Mutating an antibody against a Psychromonas helix-turn-helix protein

The target was a helix-turn-helix type 11 domain-containing protein from Psychromonas: MPISRTKTSFYRRLLLAHFIDNGINTVPKIMDEIDIPRRTAQDSIASLKDLDIVCSFKGALKDGEYIIESWGGISKGWVADNIDSMKSQLGY

The starting antibody Fv, numbered sequentially along each chain, was: VH: EVQLVESGGGLVQPGGSLRLSCAASGFTFSKKKMTWVRQAPGKGLEWVSVITKSGNTYYADSVKGRFTISRHNSKNTLFLQMNSLRAEDTAVYYCARAGLYRAMDVWGQGTTVTVSS VL: DIQMTQSPSSLSASVGDRVTITCRASQSIDDYLNWYQQKPGKAPKLLIFAASTLQTGAPSRFSGSGSGTDFTLTISSLQPEDFATYYCQQGDSDPLVTFGQGTKLEIK

The site included a target helix bearing Pro28, Met31, Asp32 and Glu33, the loop from Asp35 to Pro37, and Arg38, Lys62 and the C-terminus. Basic heavy-chain residues faced its acids, while light-chain aspartates faced Arg38 and Lys62. All structures and effects described here were computed from a model, and remain unverified predictions.

The first mutant changed heavy-chain leucine 100 to phenylalanine and light-chain tyrosine 32 to valine, and was predicted to bind far worse than the starting design, the initial incumbent. Leu100 had rested against target Pro28, Lys29 and Asp32, and Tyr32 against target Met31 and Arg38. No reliable complex emerged, so crowding by phenylalanine and a gap left by valine were only possibilities.

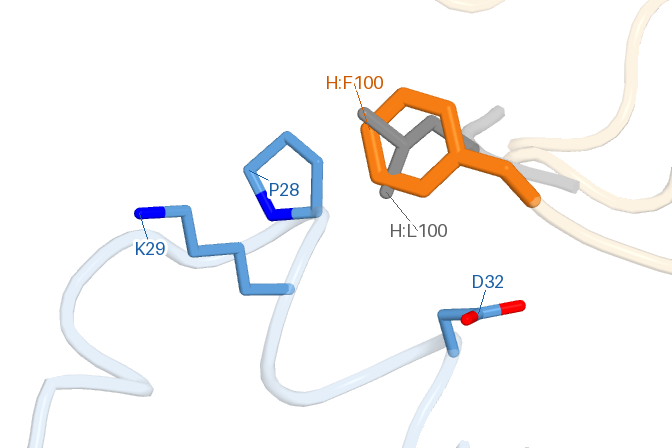
Heavy-chain leucine 100 (gray) to phenylalanine (orange), with target Pro28, Lys29 and Asp32 in blue. Throughout, dashed lines are the polar contacts of just the one model drawn; the text goes by what most predictions agree on, which may be fewer bonds.

Changing heavy-chain tyrosine 101 and light-chain serine 93 to aspartate also made predicted binding much worse. They had lain against target Pro28 and Pro37, respectively. The model could not place this mutant with confidence, but charged groups are generally poor partners for nonpolar proline rings.

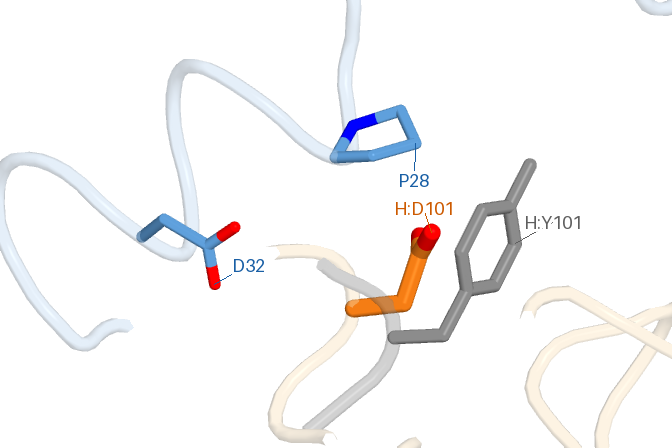
Heavy-chain tyrosine 101 to aspartate, with target Pro28 and Asp32.

A mutant combining heavy-chain threonine 52 to asparagine, light-chain tyrosine 32 to phenylalanine and light-chain serine 52 to aspartate was predicted to bind better. Phe32 kept the contacts with target Met31 and Arg38 and added Pro28, a plausible fit for a ring without a hydroxyl. Asp52 formed a salt bridge with target Lys62, which serine had only grazed, while Asn52 remained at the fringe. Heavy-chain Tyr58 and light-chain Leu96 also gained contact with target Asp35. The three mutations shared the credit and entered the new incumbent.

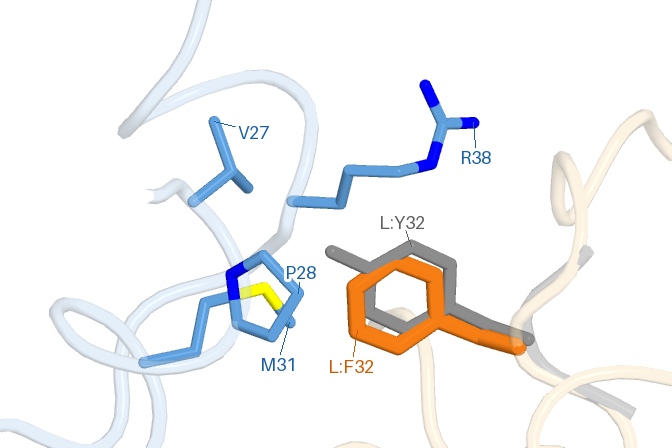
Light-chain tyrosine 32 to phenylalanine, with target Val27, Pro28, Met31 and Arg38.

Heavy-chain leucine 100 to threonine, with light-chain aspartate 92 to glycine, was predicted to bind far worse. The shorter threonine merely brushed target Pro28 and Asp32. Glycine kept the backbone hydrogen bond to target Arg38 but gave up the packing and salt bridge, suggesting that the backbone bond alone was not enough.

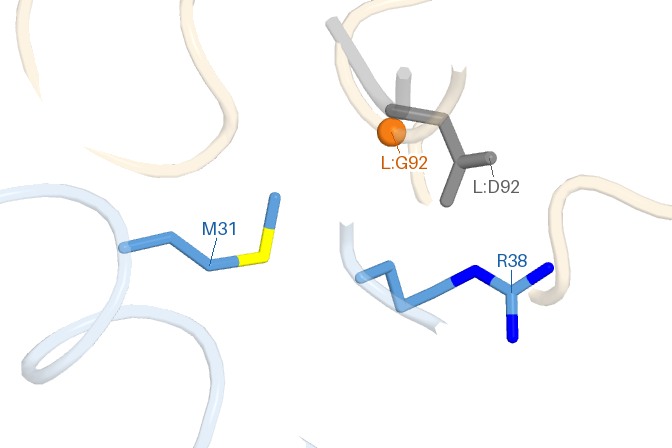
Light-chain aspartate 92 to glycine, with target Met31 and Arg38.

Pairing heavy-chain serine 54 to asparagine with light-chain aspartate 92 to glutamate gave much worse predicted binding. Asn54 gained packing and a backbone hydrogen bond at target Tyr92, but heavy-chain Asn56 lost the same contacts. Glu92 retained the salt bridge to target Arg38 without the backbone bond, so side-chain length may have mattered as well as charge.

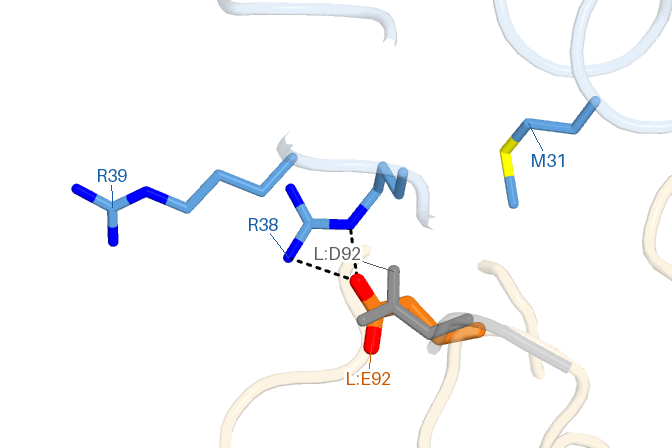
Light-chain aspartate 92 to glutamate, with target Met31, Arg38 and Arg39.

The next mutant took heavy-chain tyrosine 101 to isoleucine, light-chain serine 28 to phenylalanine and light-chain aspartate 31 to glutamate, and was predicted to bind far worse. The original residues had engaged target Pro28, Arg38 and Lys62, respectively. Without a dependable structure, the cause could not be traced.

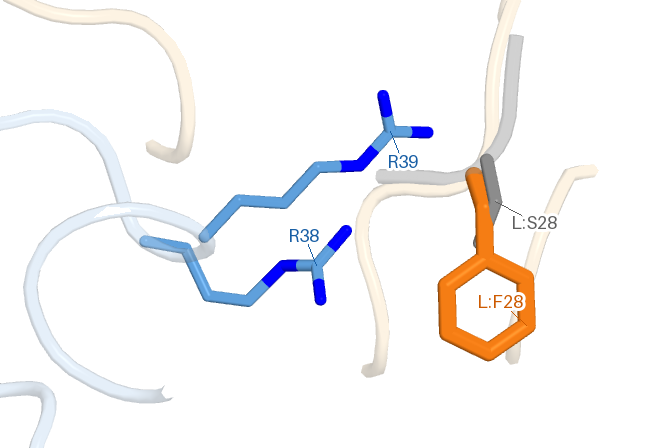
Light-chain serine 28 to phenylalanine, with target Arg38 and Arg39.

Heavy-chain asparagine 56 to tyrosine and light-chain alanine 50 to leucine together made predicted binding much worse. Tyr56 spread over target Ser88, Gly91 and Tyr92, trading backbone hydrogen bonds at the latter two for one at Ser88. Leu50 lost alanine's backbone bond to target Lys62, and light-chain Asp31 lost its salt bridge there, perhaps because the larger side chain displaced the lysine.

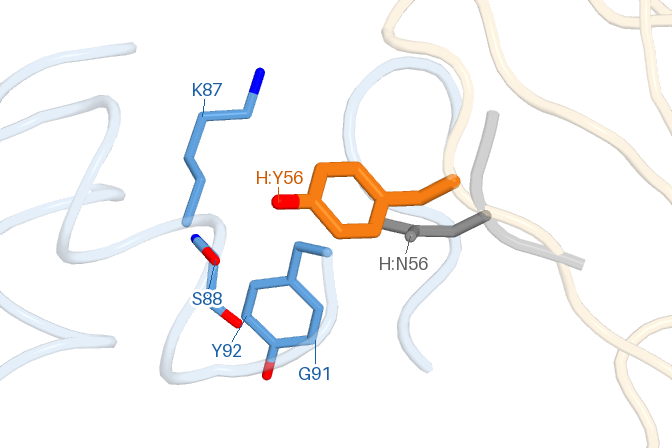
Heavy-chain asparagine 56 to tyrosine, with target Lys87, Ser88, Gly91 and Tyr92.

With light-chain aspartate 31 changed to glycine and light-chain alanine 50 to isoleucine, the antibody was again predicted to bind far worse. Both positions let go of target Lys62, and contacts with target Pro28, Asp35 and Arg38 were lost elsewhere. Removing an acid and adding hydrophobic bulk probably left the lysine a less suitable niche.

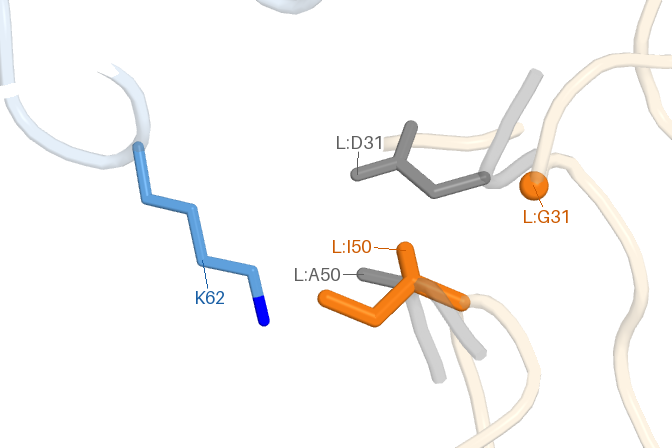
Light-chain aspartate 31 to glycine and alanine 50 to isoleucine, with target Lys62.

Light-chain glycine 91 to arginine, alongside light-chain aspartate 92 to serine, was predicted to bind much worse. Gly91 had just reached target Met31, and Asp92 had held target Arg38. The complex was too uncertain to interpret, although adding positive charge and removing negative charge near an arginine would be expected to repel it.

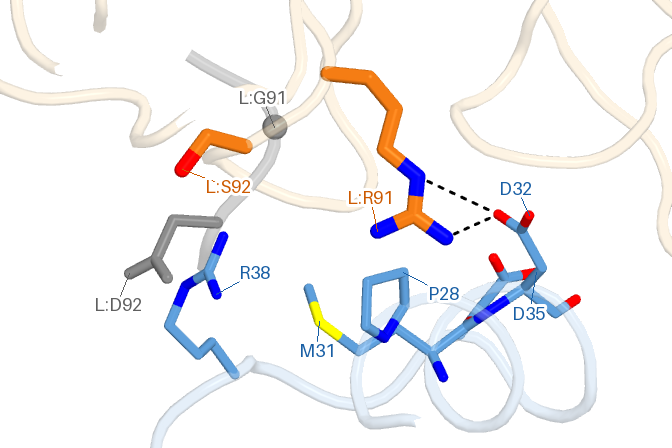
Light-chain glycine 91 to arginine and aspartate 92 to serine, with target Pro28, Met31, Asp32, Asp35 and Arg38.

Changing heavy-chain phenylalanine 29 and light-chain isoleucine 29 to leucine yielded a mutant predicted to bind better. The heavy-chain position made no lasting target contact in either form, and the light-chain position only skimmed target Arg38. Heavy-chain Asn56 even stopped packing against target Tyr92. The contacts did not explain the gain, but both leucines were carried forward.

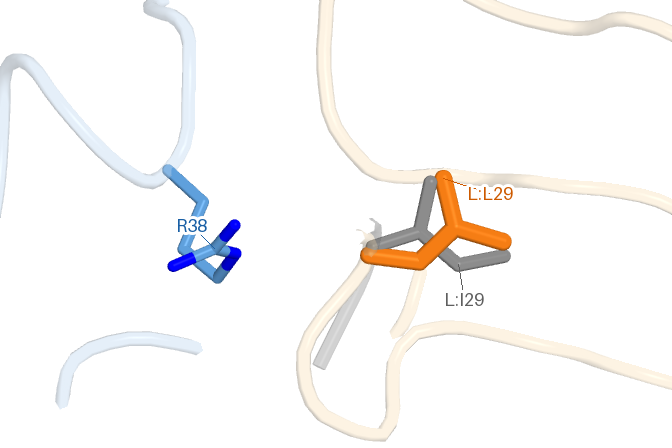
Light-chain isoleucine 29 to leucine, with target Arg38.

Heavy-chain glycine 99 to tyrosine, with light-chain glycine 91 to serine, was predicted to bind far worse. Contact with target Asp32 and Met31, respectively, stayed marginal. Meanwhile heavy-chain Lys33 lost its salt bridge to target Asp32, and heavy-chain Arg102 its bond to the backbone of target Ile36. The glycines may have allowed loop shapes that positioned other residues.

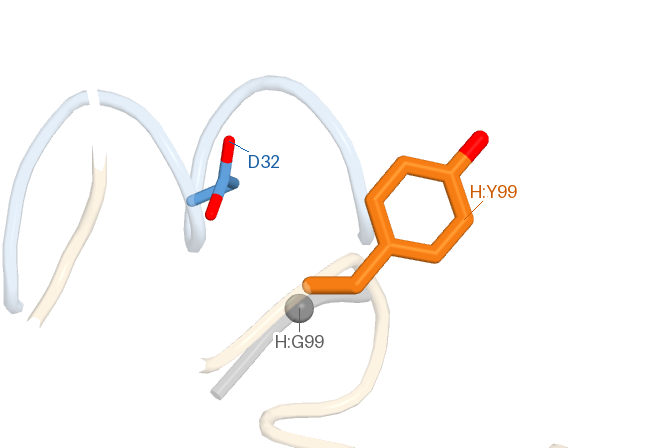
Heavy-chain glycine 99 to tyrosine, with target Asp32.

Another mutant changed heavy-chain asparagine 52 to tyrosine, heavy-chain lysine 53 to proline and light-chain phenylalanine 32 to tyrosine; its predicted binding was much worse. In the incumbent, Asn52 now hydrogen-bonded to target Asp35, whereas Tyr52 only packed against target Ile34 and Asp35. Proline forfeited the lysine's salt bridges to target Asp32 and Glu33, and heavy-chain Lys33 lost its bridge to Asp35, leaving the acidic patch poorly matched. Light-chain Tyr32 also missed target Pro28.

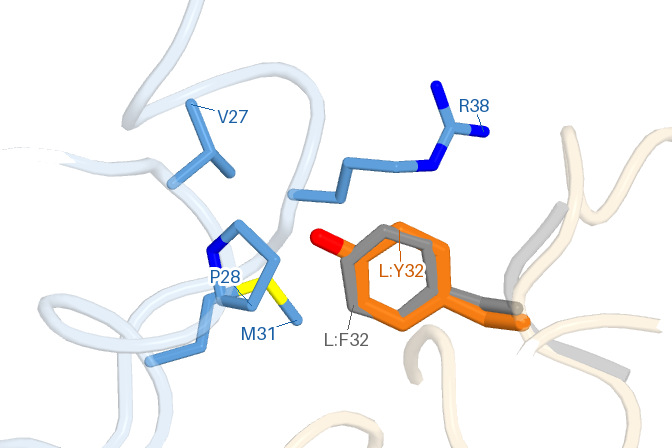
Light-chain phenylalanine 32 to tyrosine, with target Val27, Pro28, Met31 and Arg38.

Heavy-chain arginine 102 to serine, together with light-chain aspartate 94 to proline, was predicted to bind better. Serine surrendered a salt bridge to target Asp35 and a hydrogen bond to the Ile36 backbone. However, Pro94 nestled against target Met31, Asp35 and Ile36, where aspartate had made no stable contact. Light-chain Pro95 also reached Asp35, while light-chain Ser93 left target Pro37. The new packing, and the removal of an acid near an acidic patch, may have outweighed the losses. This mutant became the incumbent.

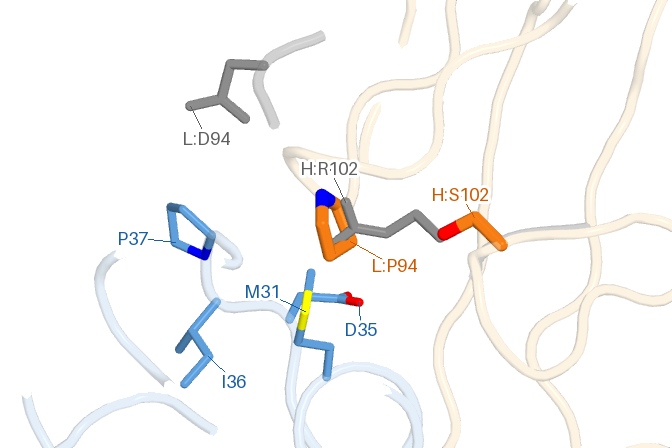
Light-chain aspartate 94 to proline and heavy-chain arginine 102 to serine, with the old binder overlaid on the new pose, beside target Met31, Asp35, Ile36 and Pro37.

Changing heavy-chain asparagine 52 to histidine and heavy-chain leucine 100 to asparagine made predicted binding far worse. His52 exchanged the hydrogen bond to target Asp35 for packing and bonds to the backbone of target Asp32 and Glu33. Asn100 kept only target Pro28 of leucine's three partners, again suggesting that a shorter, polar side chain covered this helix poorly.

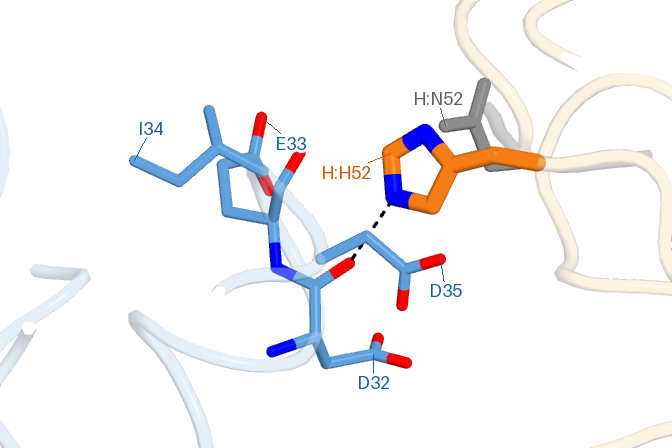
Heavy-chain asparagine 52 to histidine, with target Asp32, Glu33, Ile34 and Asp35.

Heavy-chain serine 54 to glycine, with light-chain phenylalanine 32 to tyrosine, was predicted to bind worse. Glycine lost faint contacts with target Lys87 and Tyr92. As in the earlier tyrosine-bearing designs, light-chain Tyr32 lay against target Met31 and Arg38 but not Pro28, consistent with its hydroxyl hindering that approach.

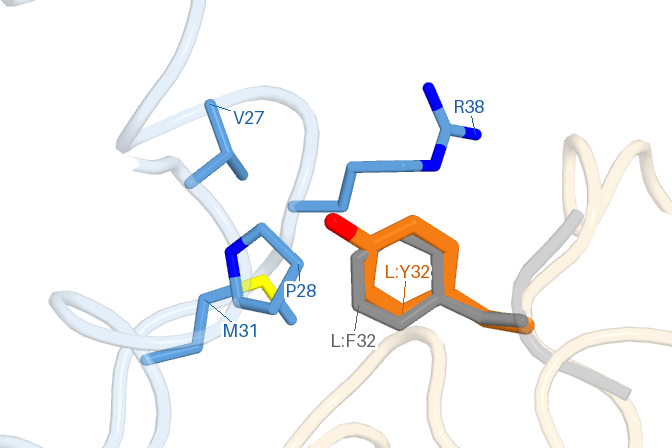
Light-chain phenylalanine 32 to tyrosine, with target Val27, Pro28, Met31 and Arg38.

The conservative heavy-chain pair leucine 100 to isoleucine and tyrosine 101 to phenylalanine was also predicted to bind worse. Phe101 still met target Pro28, but Ile100 no longer reached target Lys29, and light-chain Asp31 stopped packing against target Lys62. Shape, as well as hydrophobicity, seemed to count at heavy-chain position 100.

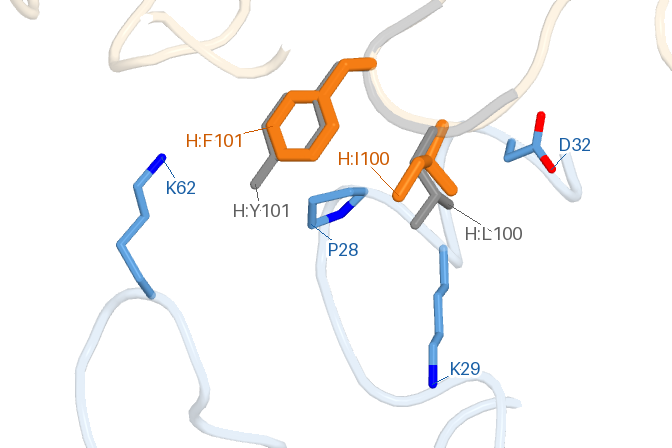
Heavy-chain leucine 100 to isoleucine and tyrosine 101 to phenylalanine, with target Pro28, Lys29, Asp32 and Lys62.

Heavy-chain tyrosine 58 to phenylalanine, combined with light-chain leucine 29 to tyrosine, gave worse predicted binding. Before and after, these positions only glanced off target Asp35 and Arg38, respectively, so the contacts offered no explanation.

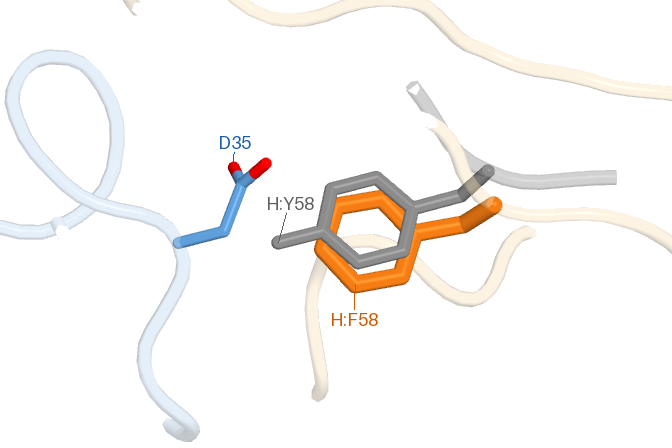
Heavy-chain tyrosine 58 to phenylalanine, with target Asp35.

The best design was therefore the incumbent carrying heavy-chain Leu29, Asn52 and Ser102 and light-chain Leu29, Phe32, Asp52 and Pro94. It had a confidently modelled interface and was predicted to bind far better than the start.

Its sequence was: VH: EVQLVESGGGLVQPGGSLRLSCAASGFTLSKKKMTWVRQAPGKGLEWVSVINKSGNTYYADSVKGRFTISRHNSKNTLFLQMNSLRAEDTAVYYCARAGLYSAMDVWGQGTTVTVSS VL: DIQMTQSPSSLSASVGDRVTITCRASQSLDDFLNWYQQKPGKAPKLLIFAADTLQTGAPSRFSGSGSGTDFTLTISSLQPEDFATYYCQQGDSPPLVTFGQGTKLEIK

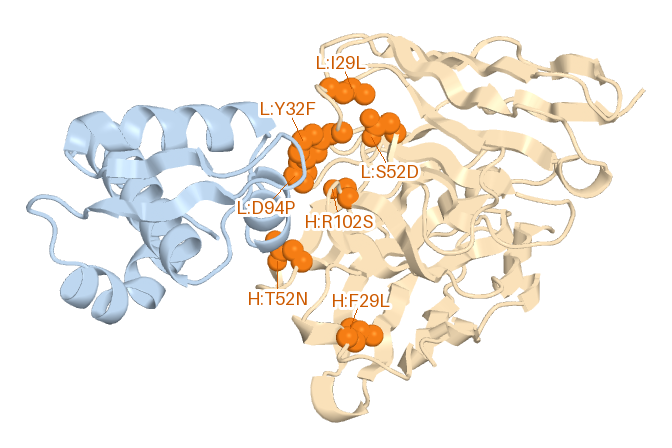
The final complex, with the target pale blue, the antibody pale orange and side chains that differ from the start as orange spheres.

Although no mutation was tested alone, the predictions favored nonpolar packing flanked by matched charges. Heavy-chain Leu100 and Tyr101 and light-chain Phe32 covered target Pro28, with Phe32 and light-chain Pro94 meeting target Met31. The acidic stretch of target Asp32, Glu33 and Asp35 suited heavy-chain Lys33 and Lys53, plus a hydrogen bond from heavy-chain Asn52. Target Arg38 was best served by light-chain Asp92, which supplied both a salt bridge and a backbone bond. Target Lys62 suited light-chain Asp31 and Asp52 beside a small light-chain Ala50.

The predictions disfavored mutants that replaced heavy-chain Leu100 or Tyr101 or light-chain Asp92, even conservatively, enlarged light-chain Ala50, or put side chains on heavy-chain Gly99 and light-chain Gly91. Not every charge pair was needed, since the best design did without heavy-chain Arg102 while gaining close packing against the target's Asp35 loop.